Design review: a nanobody against the Ner winged helix-turn-helix domain

A proline dominates this site. It sits in a short loop between two helical stretches of the target, with a tyrosine just before it and a threonine just after, and it offers a compact nonpolar surface to pack against. The helical residues around it are mostly polar or charged, so a binder has to combine greasy contact in the middle with well-placed polar groups at the edges. The target is the Ner winged helix-turn-helix DNA-binding domain-containing protein from Desulfurobacteriaceae, and the binder is a nanobody. Residues are numbered sequentially along each chain as shown.

Target sequence: MIAKTSTRRYFGKNKAKRIKRIILQKYPTLKALAQELEVNPNTLRGVVNGTVFSRRIARLIEERVGEKLFPYTQAGGEK

Starting nanobody: DVQLVESGGGLVQPGGSLRLSCAASESIFRKHFMAWYRQGPGEQRELVAVIFLDGSTEYADSVKGRFTISRDNAKNMVYLLMSNLRPEDTAVYYCNRRSNGPWGQGTQVTVSS

The proline is the target's Pro28. In the starting design, the binder's Phe33, Ala35, Leu47 and Val50 all pack on it, and Phe33 also reaches the target's Ala32. Phe52 and Leu53, in CDR2, cover the neighboring helix around Gln35, while Ser56 hydrogen-bonds to the target's Lys31. In CDR3, Arg98 pairs with Glu36 and contacts Tyr27, Ser99 lies along Lys26 and Tyr27, and Asn100 packs on Lys26. Everything below about structure and binding is computed from models; none of it has been tested at the bench.

Each round changes the parent, meaning the best design so far.

Round 1. The changes are Phe52→Tyr and Leu53→Asn, neighbors in CDR2. Together they are predicted to boost binding, and the pair becomes the new parent. Phe52 packed on the target's Lys31, Ala32 and Gln35; Tyr52 keeps all of that and adds a hydrogen bond to Thr29. Leu53 only packed on Gln35, whereas Asn53 also makes a hydrogen bond to it through its backbone. The likely gain is polarity beside polar target residues without loss of packing, though the round does not separate the two changes.

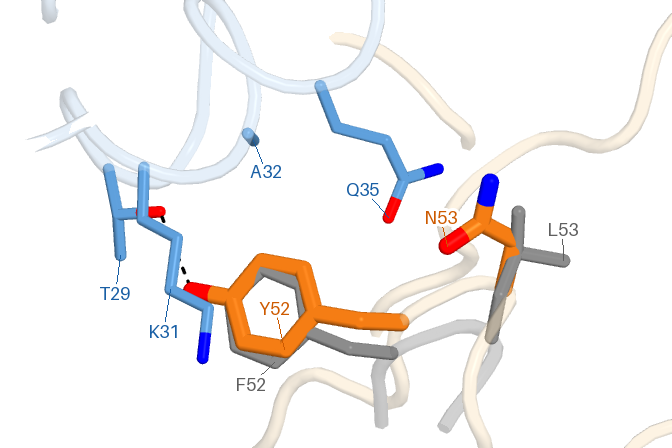
Close-up of Phe52→Tyr and Leu53→Asn near the target's Thr29, Lys31, Ala32 and Gln35, with old side chains gray, new ones orange and target residues blue. Only one of the repeated predictions is pictured each time, with dashes for its possible hydrogen bonds; the discussion ignores those that don't recur across predictions.

Round 2. Asn53→Gly removes the side chain just introduced. Predicted affinity is essentially unchanged, so the parent stays. Gly53 keeps the backbone hydrogen bond to the target's Gln35 but loses the packing there, and Tyr52 stops packing on Gln35 too. In partial exchange, the binder's own Lys31 gains a backbone hydrogen bond to Gln35. The backbone contact, which needs no side chain, probably matters more here than the Asn53 side chain.

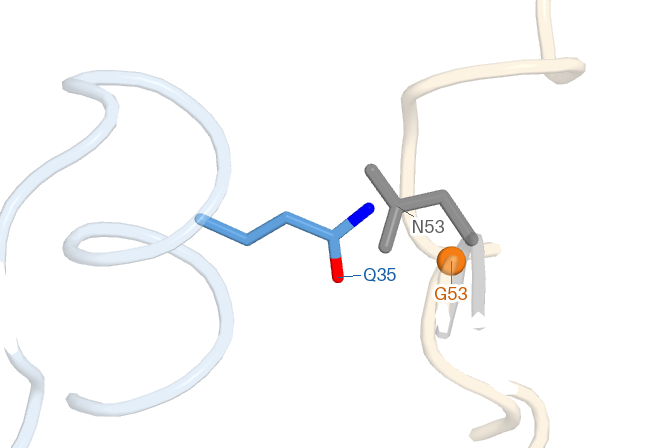
Close-up of Asn53→Gly beside the target's Gln35.

Round 3. Glu58→Val in CDR2 is combined with Asn100→Ser in CDR3. The variant scores far below the parent, which is retained. Glu58 sits at the edge of the interface, only lightly touching the target's Thr29 and Lys31, and Asn100 packs on Lys26. With both changed, the model no longer settles on a dependable placement, so there are no new contacts to interpret. Valine does remove a negative charge near Lys31, which may hurt, but the share owed to each change is unknown.

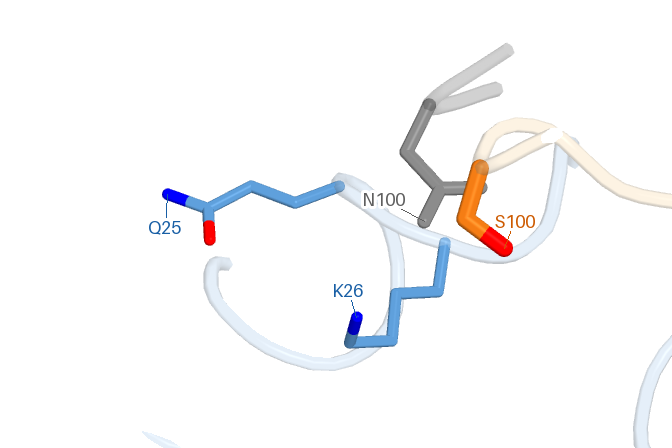
Close-up of Asn100→Ser near the target's Gln25 and Lys26.

Round 4. Two CDR3 changes come together, Arg97→Asn and Ser99→Trp. Predicted affinity decreases, and the parent is kept. Trp99 adds packing on the target's Gln25 and keeps its contacts with Lys26 and Tyr27, but the side-chain hydrogen bond that Ser99 made to the backbone of Tyr27 is gone. Arg97 lay near Pro28 and Glu36; Asn97 stays near Pro28 only. Ala35 also loses its packing on Pro28. Losing a positive charge near Glu36 may contribute, but extra aromatic surface at 99 evidently does not rescue the pair.

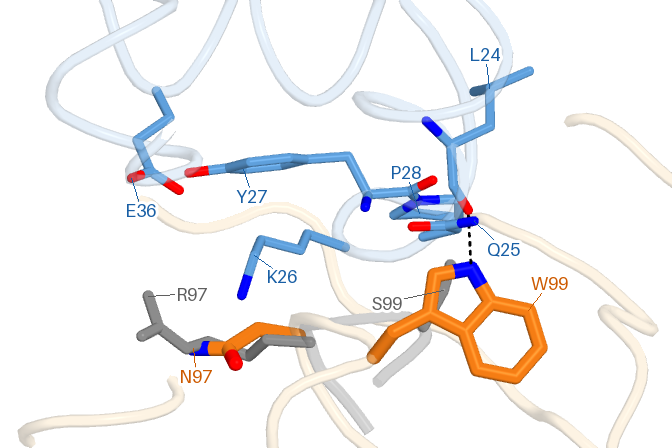
Close-up of Arg97→Asn and Ser99→Trp near the target's Leu24, Gln25, Lys26, Tyr27, Pro28 and Glu36.

Round 5. In CDR2, Ser56→Gly is paired with Glu58→Phe. The pair is predicted to diminish binding and is not carried forward. Ser56 hydrogen-bonded to the target's Lys31, and Gly56 makes no lasting contact. Phe58 packs on Thr29, where Glu58 had made only light contact, and the binder's Lys31 again gains a backbone hydrogen bond to Gln35. These gains do not make up the difference, perhaps because both changes remove polar groups near the target's Lys31.

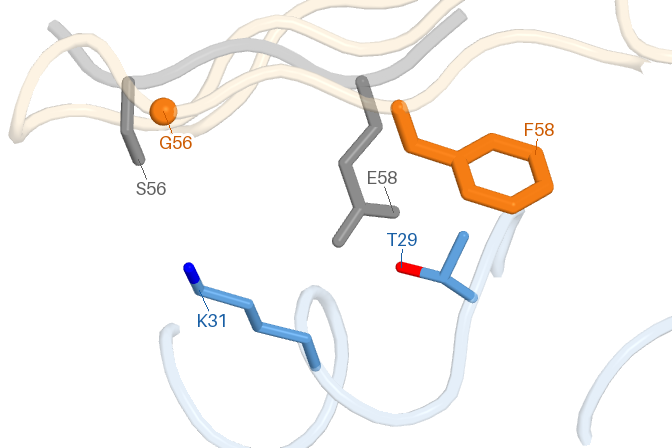
Close-up of Ser56→Gly and Glu58→Phe near the target's Thr29 and Lys31.

Round 6. Glu58→Lys is made alone, reversing the charge at this position. It scores below the parent, which stands. Lys58 packs more firmly on the target's Thr29 than Glu58 did, yet the Ala35 packing on Pro28 and the Ser99 hydrogen bond to the backbone of Leu24 both disappear. The simplest inference is electrostatic: a positive side chain suits the neighborhood of the target's Lys31 less well than a negative one.

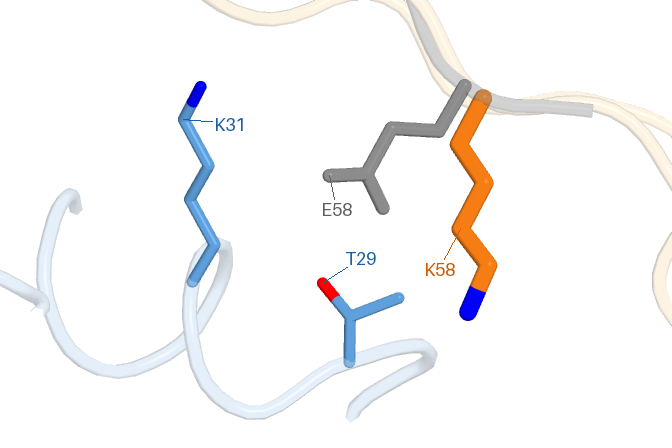
Close-up of Glu58→Lys near the target's Thr29 and Lys31.

Round 7. Arg30→Asn in CDR1 accompanies Tyr52→Leu in CDR2. Predicted affinity is far lower, and the parent remains. Residue 30 makes no lasting target contact before or after. Leu52 still packs on the target's Lys31 and Ala32, but it loses the hydrogen bond to Thr29 and the packing on Gln35, and Ser56 lets go of Lys31. A new salt bridge from Arg97 to Glu36 does not compensate. Leucine has no polar group to replace the tyrosine hydroxyl, a plausible part of the loss.

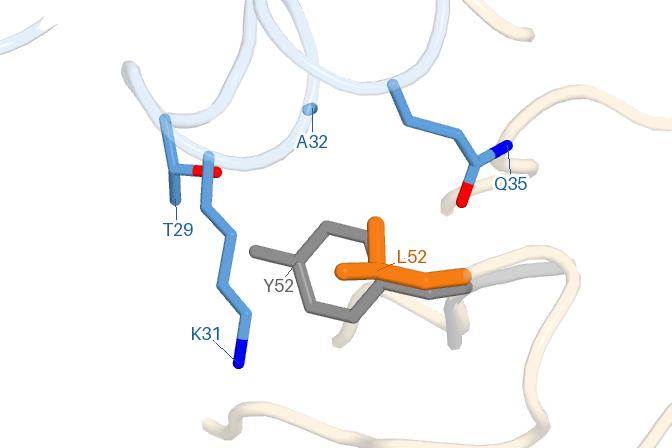
Close-up of Tyr52→Leu near the target's Thr29, Lys31, Ala32 and Gln35.

Round 8. Arg30→His is tested alone in CDR1. The prediction barely moves, and the parent is unchanged. Neither arginine nor histidine makes a lasting contact with the target, which fits a position lying outside the working interface.

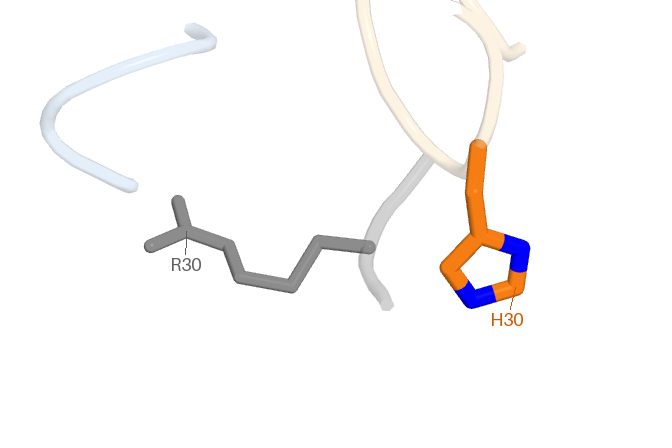
Close-up of Arg30→His, with the old binder laid onto the new pose and no target residue close enough to be drawn.

Round 9. His32→Ser in CDR1 is joined by Ser99→Lys in CDR3. Predicted affinity increases, and this pair becomes the new parent. Residue 32 only brushes the target's Gln35 either way. Lys99 keeps a side-chain hydrogen bond to the backbone of Leu24 and the backbone pairing with Lys26, gives up the one to the backbone of Tyr27, and adds packing on Gln25. Its longer side chain probably helps by covering more of the target, although the contribution of Ser32 is not isolated.

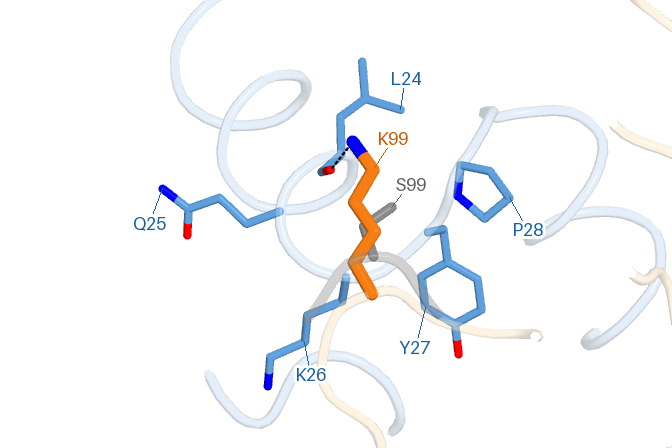
Close-up of Ser99→Lys near the target's Leu24, Gln25, Lys26, Tyr27 and Pro28.

Round 10. Phe33→Pro in CDR1 and Tyr52→Trp in CDR2 are introduced together. The result falls far below the parent, which is retained. In the parent, Phe33 packs on the target's Tyr27, Pro28 and Ala32, while Tyr52 holds Thr29 and covers Lys31, Ala32 and Gln35. The variant has no reliably modeled placement. Proline lacks the aromatic ring that Phe33 brings to this nonpolar patch, a likely handicap, but the effect of Trp52 cannot be told apart from it.

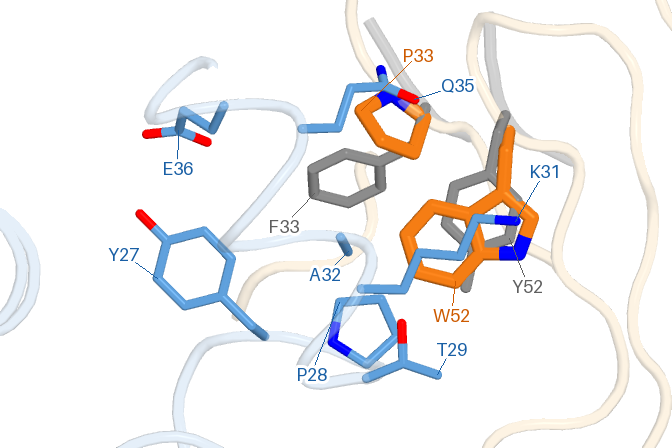
Close-up of Phe33→Pro and Tyr52→Trp, with the variant laid onto the earlier design's pose near target residues including Tyr27, Pro28, Thr29 and Gln35.

Round 11. Arg98→Tyr is a single change in CDR3. It is predicted to boost binding and is carried forward as the new parent. Arg98 made a salt bridge with the target's Glu36 and a hydrogen bond to Tyr27, but it also sat close to the target's Arg64, a like charge. Tyr98 packs on Lys26, Tyr27 and Glu36 and hydrogen-bonds to Glu36, while Lys99 gains packing on Pro28. Broader aromatic contact without the repulsion from Arg64 probably outweighs the lost salt bridge.

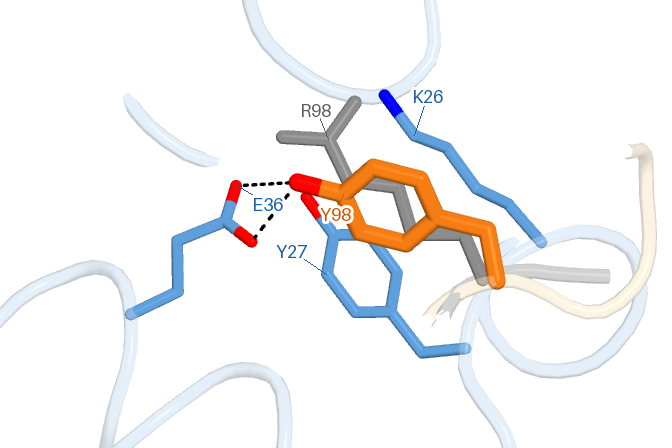
Close-up of Arg98→Tyr near the target's Lys26, Tyr27 and Glu36.

Round 12. Phe33→Ala is combined with Lys99→Ser. Predicted affinity drops sharply, so the parent stays in place. Phe33 packs on the target's Tyr27, Pro28 and Ala32, and Lys99 now spans Leu24 through Pro28. The model gives no trustworthy placement for the variant. Both changes shorten side chains that cover the target, which may explain the loss, but the round cannot divide it between them.

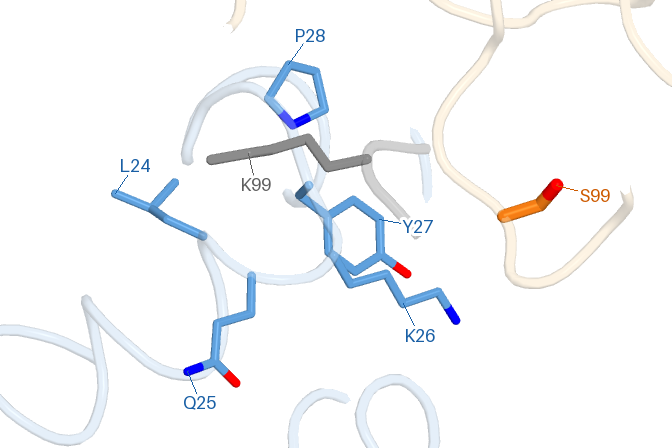
Close-up of Lys99→Ser, with the variant laid onto the earlier design's pose near the target's Leu24, Gln25, Lys26, Tyr27 and Pro28.

Round 13. Phe33→Lys and Tyr98→Lys put a positive charge at each of two aromatic positions. The variant scores far below the parent, which is kept. Its placement is again unreliable, so only the lost contacts can be discussed: Phe33 on the target's Tyr27, Pro28 and Ala32, and Tyr98 on Lys26, Tyr27 and Glu36. Charged, non-aromatic side chains are probably a poor exchange here, especially with the target's Lys26 and Arg64 near position 98.

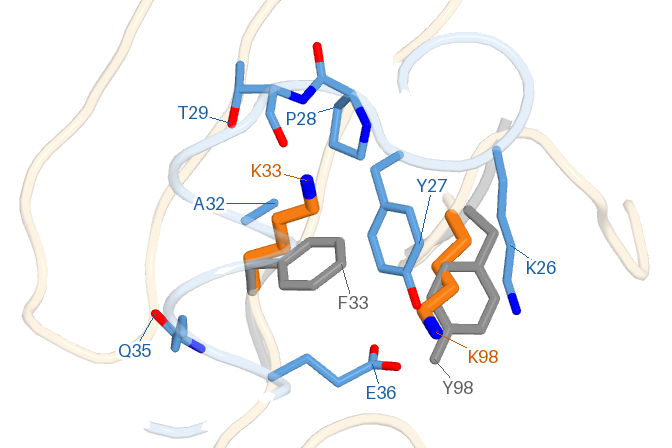
Close-up of Phe33→Lys and Tyr98→Lys, with the variant laid onto the earlier design's pose near target residues including Lys26, Tyr27, Pro28 and Glu36.

Round 14. Phe33→Ala returns, this time with Tyr98→Arg. Predicted affinity is again far lower, and the parent holds. No dependable placement emerges. Here an earlier comparison helps: Arg98 with Phe33 intact is exactly the parent that entered Round 11, and it trailed the present one by a plain margin, not a large one. The extra loss therefore points to Phe33→Ala, consistent with removing a large aromatic from the target's Pro28 patch.

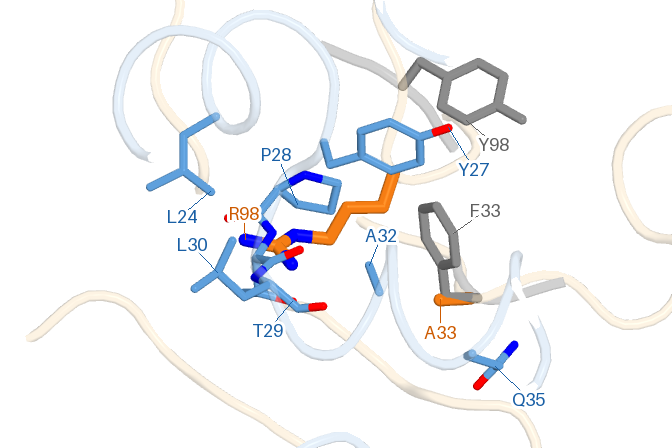
Close-up of Phe33→Ala and Tyr98→Arg, with the variant laid onto the earlier design's pose near target residues including Tyr27, Pro28, Ala32 and Gln35.

Round 15. Ser56→Tyr is made alone in CDR2. It is predicted to diminish binding, leaving the parent as it was. Ser56 hydrogen-bonded to the target's Lys31; Tyr56 packs on that residue instead, and the Asn53 side chain loses its hydrogen bond to Gln35. The added bulk probably disturbs a spot that a small polar side chain fills well.

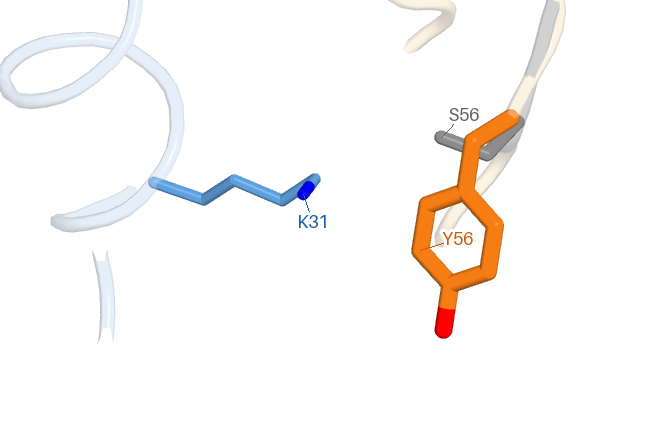
Close-up of Ser56→Tyr beside the target's Lys31.

Round 16. Val50→Phe is paired with Asn53→Glu, both in CDR2. Predicted affinity is far lower, and the parent is retained. Phe50 keeps the packing on the target's Pro28 and adds Ala32. Glu53 keeps only its backbone hydrogen bond to Gln35, and Ser56 loses Lys31. Since Asn53→Gly cost almost nothing in an earlier parent, the missing side-chain contacts at 53 seem too little to explain so large a drop. Bulk at 50 or charge at 53 may be responsible; the contacts do not settle which.

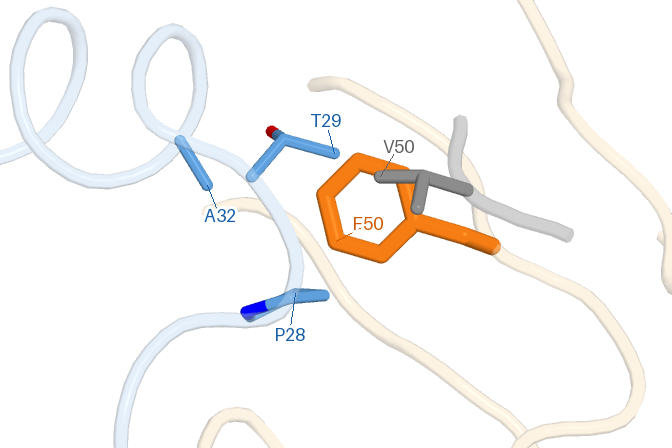
Close-up of Val50→Phe near the target's Pro28, Thr29 and Ala32.

Round 17. Ala35→Leu in CDR1 comes with Lys99→Leu in CDR3. The pair scores far below the parent, which remains the best. Leu35 gains packing on the target's Pro28, where Ala35 had no lasting contact. Leu99 still packs on Lys26, Tyr27 and Pro28, but it gives up Leu24 and Gln25, and the Asn53 side chain loses Gln35. A leucine side chain cannot make the hydrogen bond that Lys99 made to the backbone of Leu24, a probable part of the cost.

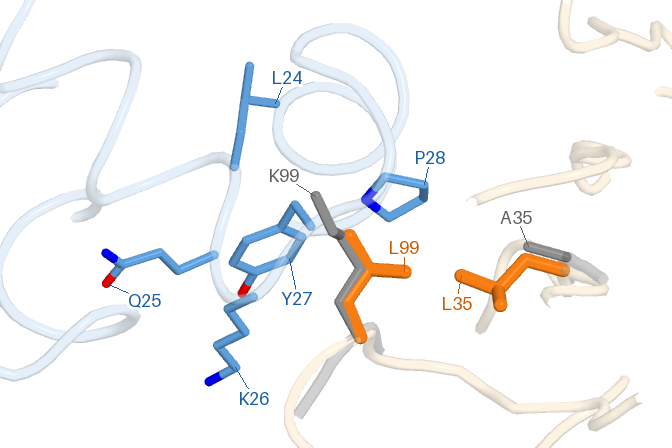
Close-up of Ala35→Leu and Lys99→Leu near the target's Leu24, Gln25, Lys26, Tyr27 and Pro28.

The best design is therefore the parent set in Round 11. It carries Ser32, Tyr52, Asn53, Tyr98 and Lys99, and its predicted affinity is far higher than that of the starting nanobody.

Final nanobody: DVQLVESGGGLVQPGGSLRLSCAASESIFRKSFMAWYRQGPGEQRELVAVIYNDGSTEYADSVKGRFTISRDNAKNMVYLLMSNLRPEDTAVYYCNRYKNGPWGQGTQVTVSS

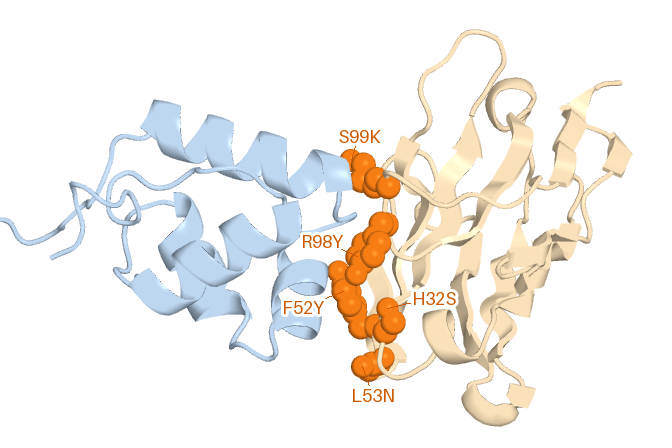
The whole final complex, with the target pale blue, the binder pale orange, and the side chains that differ from the start shown as orange spheres.

What this target wants, according to the predictions, is an aromatic core with polar contacts around it. Position 33 favors phenylalanine against the target's Tyr27, Pro28 and Ala32: proline, lysine and alanine all appeared in heavily losing pairs, and the comparison in Round 14 points most directly at the loss of the ring. Position 52 favors tyrosine, which packs on the helix and also reaches Thr29; leucine and tryptophan fared badly, though never alone. Position 98 favors tyrosine over arginine, a clean comparison, and lysine there is a doubtful choice.

Around that core, position 99 seems to want a long side chain that can also hydrogen-bond. Lysine is the best found, but its gain arrived with Ser32, and the losses with tryptophan, serine and leucine were all shared with other changes. Position 56 favors a small polar serine facing the target's Lys31, and position 58 favors a negative charge nearby, with lysine the clearest warning. Position 53 accepts asparagine or glycine about equally, while glutamate is suspect. Asn100 is best left alone until its replacement is tested singly.

The predictions advise against adding bulk at 35 or 50 merely to gain contact with Pro28, since both attempts sat in heavily losing pairs. They also advise against placing positive charge near the target's Lys31 or Arg64. Position 30 looks free to vary, at least between arginine and histidine. Throughout, extra packing alone was a poor guide: several changes gained a contact and still lost predicted affinity.